# Designing an antibody Fv against alanine racemase

The target, alanine racemase from Gammaproteobacteria (possibly a single domain): MAGIATEDSICSGHDGFPPRKAVEGDASFIINGIPAHVDGMAWDFHSKPDNPPHNGVGIGEGSFFINGKPACLIGSPVSCGSVIATGDESFNIAG

The starting Fv, numbered sequentially along each chain (H: heavy, L: light; unprefixed residues are the target's): VH: QVQLKESGPGLVAPSQSLSITCTVSGFSLTNNSVSWIRQPPGKGLEWLGVIYFAGDSEYNSAFLSRLSISKDNSKSQVFLKMNSLQTDDTAIYYCVRDQRRRLDVWGAGTTVTVSS VL: DVLMTQTPLSLPVSLGDQASISCRSSQSLQYSEGNYSLEWYLQKPGQSPQLLIYKASNRFSGVPDRFSGSGSGTDFTLKINRVEAEDLGLYYCFQNLYLPPTFGGGTKLEIK

Predicted structure:
Amino acid sequence: MAGIATEDSICSGHDGFPPRKAVEGDASFIINGIPAHVDGMAWDFHSKPDNPPHNGVGIGEGSFFINGKPACLIGSPVSCGSVIATGDESFNIAG
Amino acid sequence: QVQLKESGPGLVAPSQSLSITCTVSGFSLTNNSVSWIRQPPGKGLEWLGVIYFAGDSEYNSAFLSRLSISKDNSKSQVFLKMNSLQTDDTAIYYCVRDQRRRLDVWGAGTTVTVSS
Amino acid sequence: DVLMTQTPLSLPVSLGDQASISCRSSQSLQYSEGNYSLEWYLQKPGQSPQLLIYKASNRFSGVPDRFSGSGSGTDFTLKINRVEAEDLGLYYCFQNLYLPPTFGGGTKLEIK
Repeated sequence: MAGIATEDSICSGHDGFPPRKAVEGDASFIINGIPAHVDGMAWDFHSKPDNPPHNGVGIGEGSFFINGKPACLIGSPVSCGSVIATGDESFNIAG
Repeated sequence: QVQLKESGPGLVAPSQSLSITCTVSGFSLTNNSVSWIRQPPGKGLEWLGVIYFAGDSEYNSAFLSRLSISKDNSKSQVFLKMNSLQTDDTAIYYCVRDQRRRLDVWGAGTTVTVSS
Repeated sequence: DVLMTQTPLSLPVSLGDQASISCRSSQSLQYSEGNYSLEWYLQKPGQSPQLLIYKASNRFSGVPDRFSGSGSGTDFTLKINRVEAEDLGLYYCFQNLYLPPTFGGGTKLEIK
């Protein structure tokens, strides 16, 4: 069981790149006032010295679907190498 | 409600440093990023840099050698410092809430004139 | 840097006209399938810019439905269906995909 990711979720960062927030959420599914974050939705860019900036997308892998896409959860990967570190723990989904 | 207010020196001599304070209200700097943008007289908009909620900054490479952005989360303040000012640094300077890569709330701006 | 080219530079209109503003980027602004990091801002006389459109086509909260954005890849358009006096000012497109984020040169919407 893991909390659902939202538009305000923060990633872990990766390989020295700092944490960032999701930049997208599904406005049709709101948890405590914040849209849910689903598979394929974008994350903010991050950078570090001597490396190009980049971003990623959340990877939803569970069985809970919002508008035909699997929801992302706390612990879900971000395609850049981060993991989703925060979310709404009041709405839990079996991963 | 959500507001940003810039406070700067107005007039700065060439070769000196610029310091501008952005005081924010209605949102937290621990959860929101702030970008700096300037507009020279009669010209377009130029992105200078951003300070992220996490405390790290990114800068436009054209300013990287002389620009720094910092903040004090507890005071709800973001600081812009630019060294080695020249007359073409004359502009209106804006601090702007950077909400999910959207510049959604802008300060009113502060005019900085670089002149002897 | 990604060059953002706006046309026209000046757009004289009568109130009630349809207005159309073009923005072309030197690189694709696609960051995911069907999604583009392209925004439109309006700066009314004597005011700070305000966000109108994000992700090429999404109206920001409170923006009237006479504003619409479209386009993909490198070519984007802002349309104003029936221009009102409050719509006059400078329009900027903005890409926030590549560092540094860059604005177009602006389009002045003004009375004929």

All structures and binding effects described here were predicted by computation, and none was measured.

## L:L99P

Adding L:L99P was predicted to tighten binding. The leucine in CDR-L3 had made no steady contact, whereas proline packed against P53. Pairing two small nonpolar rings probably buried extra surface at little cost in flexibility. This variant became the parent, the design on which further substitutions were made.

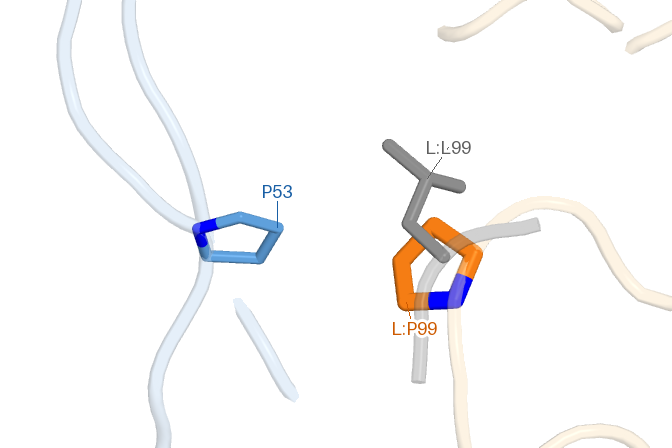
L:L99P beside target P53, with the old side chain gray, the new one orange and the target blue. Only one of the repeated predictions is pictured each time, with dashes for its possible hydrogen bonds; the text follows the consensus of the predictions, so the two can differ.

## L:K55E

According to the prediction, L:K55E made the binder far worse at holding the target, and it was dropped. This CDR-L2 lysine had hydrogen-bonded to the V23 backbone and, in the starting design, formed a salt bridge with E24. The variant could not be placed reliably, but repulsion between the new glutamate and E24 was a plausible cause.

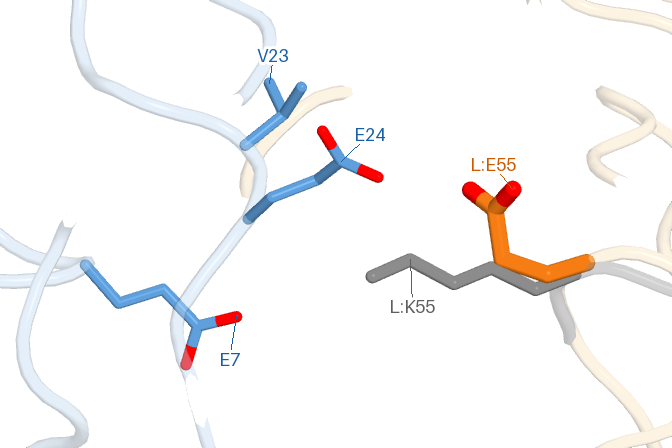
L:K55E laid onto the parent's pose, with target E7, V23 and E24.

## H:E58Y

The H:E58Y variant was expected to bind about as well as the parent. In CDR-H2, a hydrogen bond to S47 gave way to ring packing on S47 and P53. Elsewhere, L:P99 reached F45 and L:K55 lost its bond to V23. Gains and losses apparently balanced, and the parent stayed.

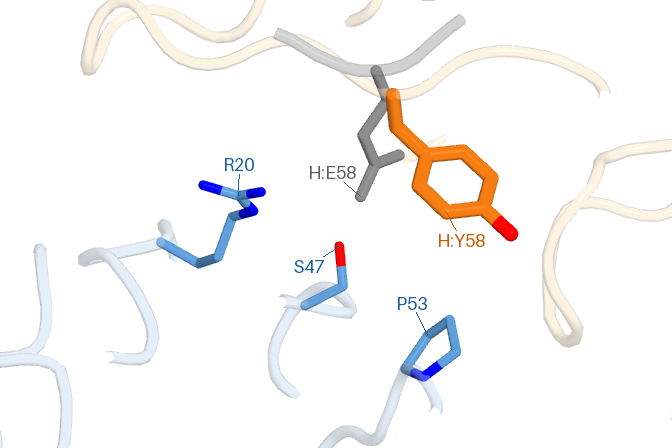
H:E58Y with target R20, S47 and P53.

## H:S33N/H:Y52W/L:Y31L

Introducing H:S33N/H:Y52W/L:Y31L increased the predicted affinity, giving a new parent. The larger ring of H:W52 kept the packing on R20 and extended to D44, which H:N33 in CDR-H1 only grazed. In CDR-L1, leucine added V23 to the tyrosine's contacts with E24 and A42.

H:N31 also gained a hydrogen bond to K21 and L:P99 packed on F45, while L:K55 let go of V23. Broader packing may explain the gain, though no single substitution could be credited.

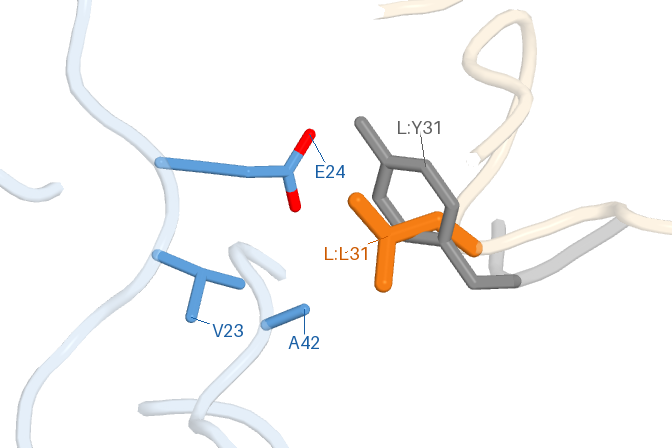
L:Y31L with target V23, E24 and A42.

## L:S32T

With L:S32T, binding was expected to stay about level, and the parent was kept. Threonine preserved the hydrogen bond from this CDR-L1 serine to E24 and added packing on E24 and A42. Either hydroxyl residue seemed to serve, with the extra methyl group contributing little.

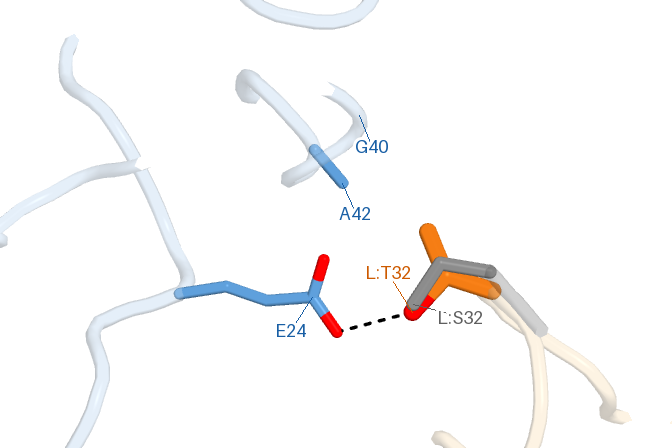
L:S32T with target E24, G40 and A42.

## H:D56G

Adding H:D56G was predicted to weaken binding greatly, so it was discarded. The CDR-H2 aspartate had packed on P18 and formed a salt bridge with R20. Glycine has no side chain for either role and can also loosen a loop. These were likely causes, although no dependable model of the complex emerged.

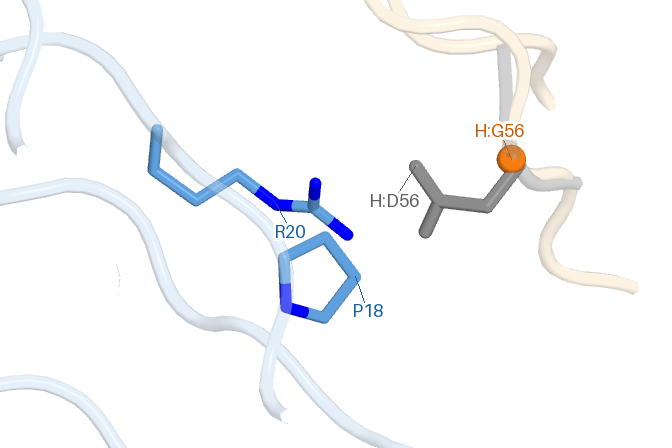
H:D56G laid onto the parent's pose, with target P18 and R20.

## H:R100F

In the prediction, H:R100F left the binder far less able to hold the target, and the parent stood. This CDR-H3 arginine had packed on E7 and formed salt bridges with E7 and D8. The variant's binding position was uncertain, but an uncharged aromatic ring presumably made a poor partner for two carboxylates.

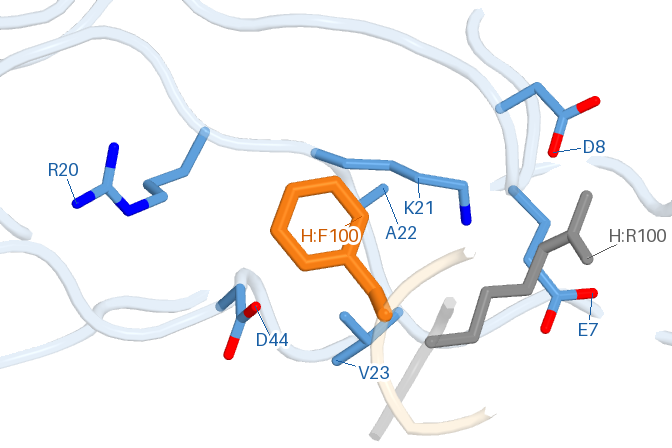
H:R100F with target E7, D8 and nearby residues, including V23.

## H:E58Y

On the current parent, the H:E58Y variant was expected to bind more strongly, and it was carried forward. Tyrosine again gave up the hydrogen bond to S47, but now packed on F45 as well as S47 and P53. H:W52 exchanged packing on D44 for a hydrogen bond, and L:K55 packed on E24.

The same substitution had been neutral before H:S33N/H:Y52W/L:Y31L arrived. Those changes may have helped the ring meet F45, so a neutral substitution can be worth revisiting when its surroundings change.

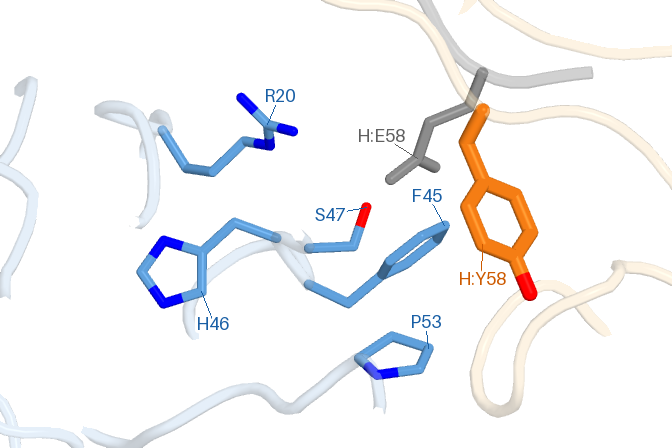
H:E58Y with target R20, F45, H46, S47 and P53.

## H:D56G/H:R100K/L:S32Y

Introducing H:D56G/H:R100K/L:S32Y sharply decreased the predicted affinity, and none was kept. H:G56 lost P18 and R20 and merely brushed S47. H:K100 retained both salt bridges but lost packing on V23. L:Y32 made a backbone hydrogen bond with E24 and packed on V38, G40, M41 and K69.

Nearby, H:W52 moved from R20 and D44 to F45 and S47, H:N33 bonded to D44, and H:Y58 left F45. Since H:D56G alone had caused a large drop, it could account for this one, leaving the effects of the lysine and tyrosine unresolved.

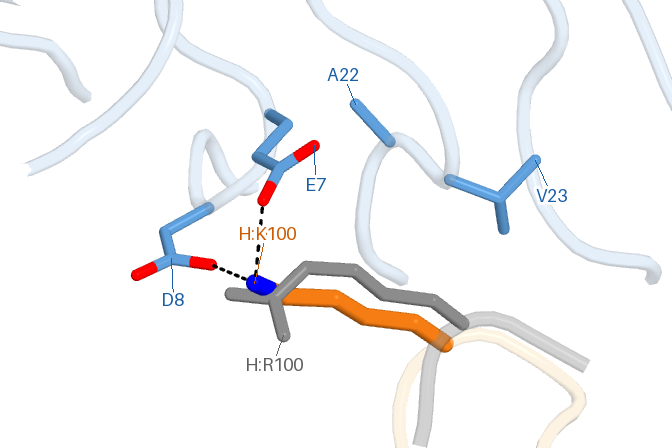
H:R100K with target E7, D8, A22 and V23.

## L:L31I

With L:L31I, binding was expected to decrease, so leucine stayed. Leucine had packed on V23, E24 and A42, whereas isoleucine reached only E24. Branching closer to the backbone apparently fitted this patch less well, and a new hydrogen bond from H:R100 to the E7 backbone did not compensate.

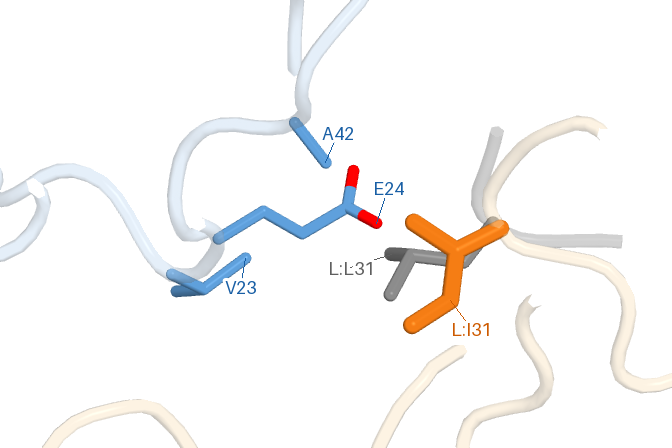
L:L31I with target V23, E24 and A42.

## H:R100Q/L:E33D/L:P99R

Adding H:R100Q/L:E33D/L:P99R was predicted to make binding much weaker, and the set was rejected. H:Q100 still packed on E7 and V23 and bonded to the E7 backbone, but both salt bridges were gone. In CDR-L1, L:E33 had paired with K69, while the shorter aspartate sat near the like-charged E24. L:R99 kept F45 but lost P53.

The binder also shifted, losing packing between H:F53 and K21, H:Y58 and P53, and H:R101 and D44. Poorer charge pairing probably contributed, but the three effects could not be separated.

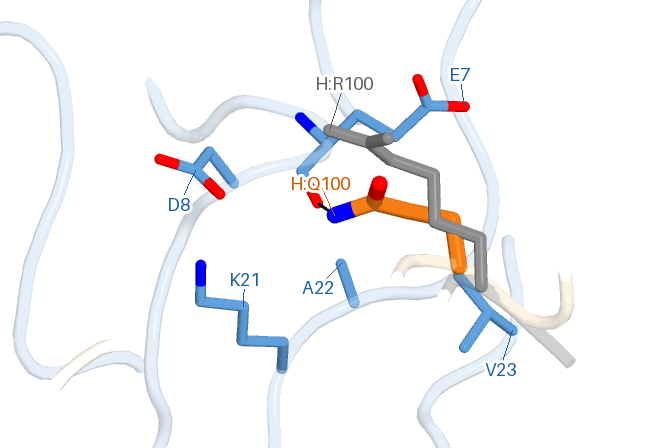
H:R100Q with target E7, D8, K21, A22 and V23.

## H:N31D

According to the prediction, H:N31D left the binder's hold about the same, and the parent remained. In CDR-H1, aspartate kept the backbone hydrogen bond with K21 but lost the asparagine's second bond to it. No salt bridge formed, suggesting that the backbone did the useful work here.

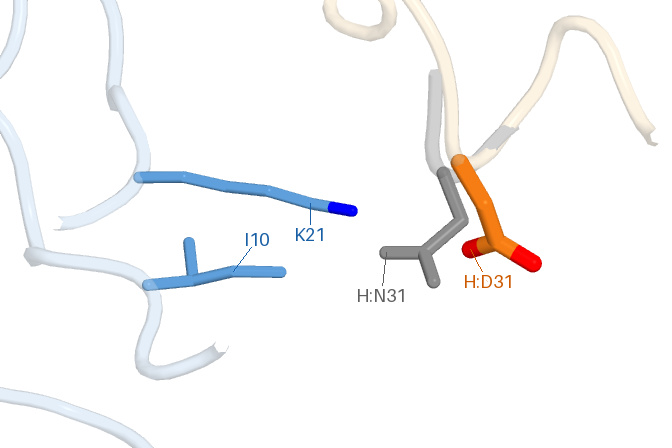
H:N31D with target I10 and K21.

## L:L31N

The L:L31N variant was expected to bind more weakly than the parent and was set aside. Asparagine traded packing on V23, E24 and A42 for a hydrogen bond to E24. Meanwhile L:S32, L:N35 and L:K55 lost their contacts with E24, and L:E33 approached its negative charge while packing on M41. As with isoleucine, losing V23 and A42 seemed costly, and here the surrounding polar network suffered too.

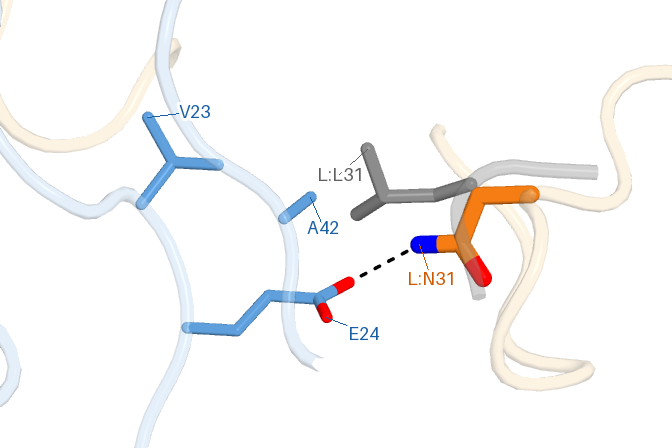
L:L31N with target V23, E24 and A42.

## H:A54V

Introducing H:A54V increased the predicted affinity, and this variant became the parent. The CDR-H2 alanine had only skimmed P18, P19 and R20. Valine packed on P19, taking over that contact from H:F53. A slightly larger nonpolar side chain probably filled the space against the proline ring better.

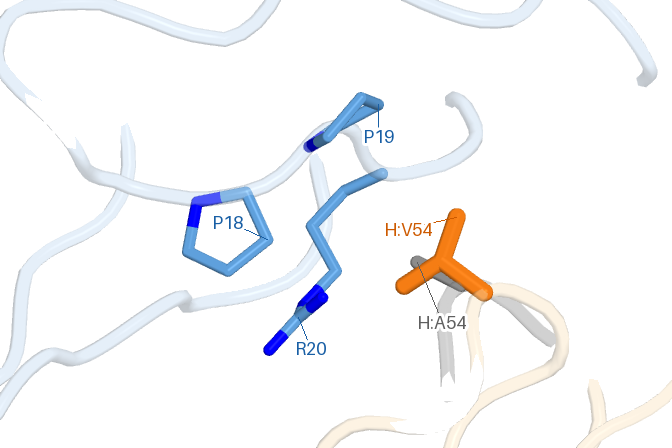
H:A54V with target P18, P19 and R20.

## L:N35S

With L:N35S, binding was expected to remain about level, so the parent was retained. Serine and asparagine both hydrogen-bonded to E24 from CDR-L1, suggesting that either small donor sufficed.

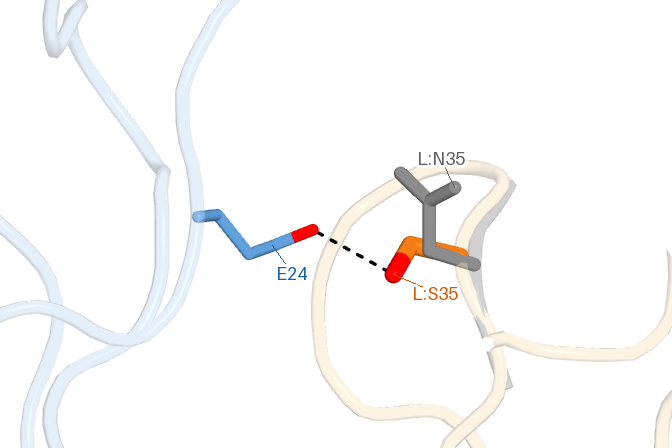
L:N35S with target E24.

## H:V54I/L:S32P/L:P99K

Adding H:V54I/L:S32P/L:P99K was predicted to weaken binding severely, and all were dropped. In the parent, H:V54 had packed on P19, L:S32 had bonded to E24, and L:P99 had packed on F45 and P53. Proline lacks both a hydroxyl and a backbone NH, lysine brought charge to a nonpolar patch, and isoleucine added bulk. Without a trustworthy structure for the variant, any of these could have been responsible.

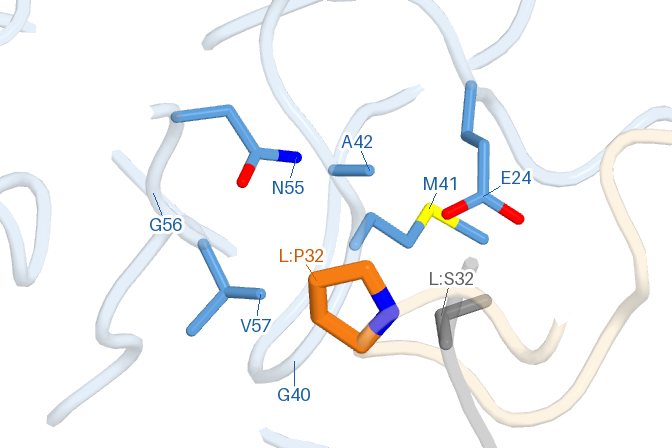
L:S32P laid onto the parent's pose, with target E24, G40, M41, A42 and nearby residues.

## H:N31D/L:N35S/L:L97V/L:Y98Q

According to the prediction, H:N31D/L:N35S/L:L97V/L:Y98Q made the binder better at holding the target, and all were kept. H:D31 and L:S35, each about neutral alone, preserved their bonds with K21 and E24. In CDR-L3, L:V97 lost the leucine's faint contact with N55, and position L:98 made no steady contact before or after.

These contacts did not explain the gain. A new salt bridge between H:R102 in CDR-H3 and E7 might have, but it could not be traced to one substitution.

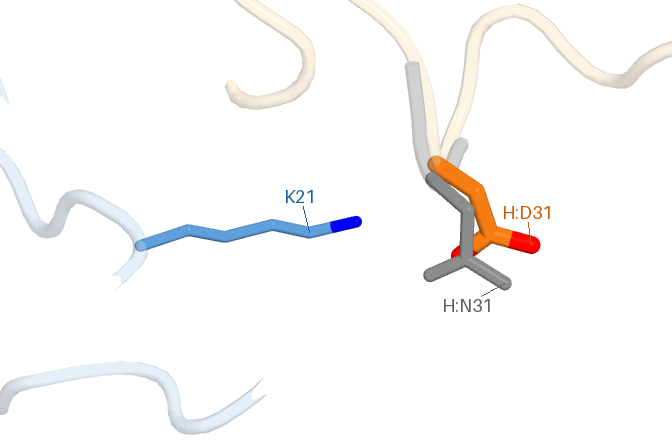
H:N31D with target K21.

## The final design

This last variant was the best overall, with a confidently modelled interface and much stronger predicted binding than the start. It carried H:N31D/H:S33N/H:Y52W/H:A54V/H:E58Y and L:Y31L/L:N35S/L:L97V/L:Y98Q/L:L99P.

Its sequence was: VH: QVQLKESGPGLVAPSQSLSITCTVSGFSLTDNNVSWIRQPPGKGLEWLGVIWFVGDSYYNSAFLSRLSISKDNSKSQVFLKMNSLQTDDTAIYYCVRDQRRRLDVWGAGTTVTVSS VL: DVLMTQTPLSLPVSLGDQASISCRSSQSLQLSEGSYSLEWYLQKPGQSPQLLIYKASNRFSGVPDRFSGSGSGTDFTLKINRVEAEDLGLYYCFQNVQPPPTFGGGTKLEIK

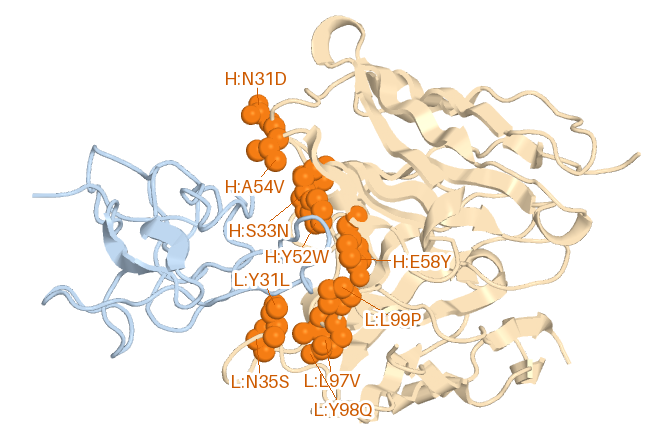
The final complex, with the target pale blue, the binder pale orange and side chains that differ from the start as orange spheres.

## What this target wants from a binder

The predictions favored matching the charges on the target's loops. H:R100 paired with E7 and D8, H:R101 with D44, H:R102 with E7, L:K55 with E24, H:D56 with R20, and L:E33 with K69. Single substitutions supported H:R100, H:D56 and L:K55 most directly. E24 also accepted hydrogen bonds from small polar residues: serine or threonine at L:32, and asparagine or serine at L:35.

Between these charges, the predictions favored closely fitted nonpolar side chains: leucine at L:31 for V23 and A42, valine at H:54 for P19, and proline at L:99 with tyrosine at H:58 for F45 and P53. The tyrosine helped only after other changes. H:W52 and H:F53 supplied aromatic packing around R20, though neither was tested alone.

The predictions argued against an acid at L:55, glycine at H:56, loss of the positive charge at H:100, and isoleucine or asparagine at L:31. Basic residues at L:99 and proline or tyrosine at L:32 appeared only in much weaker combinations, so they remained suspect but unproven.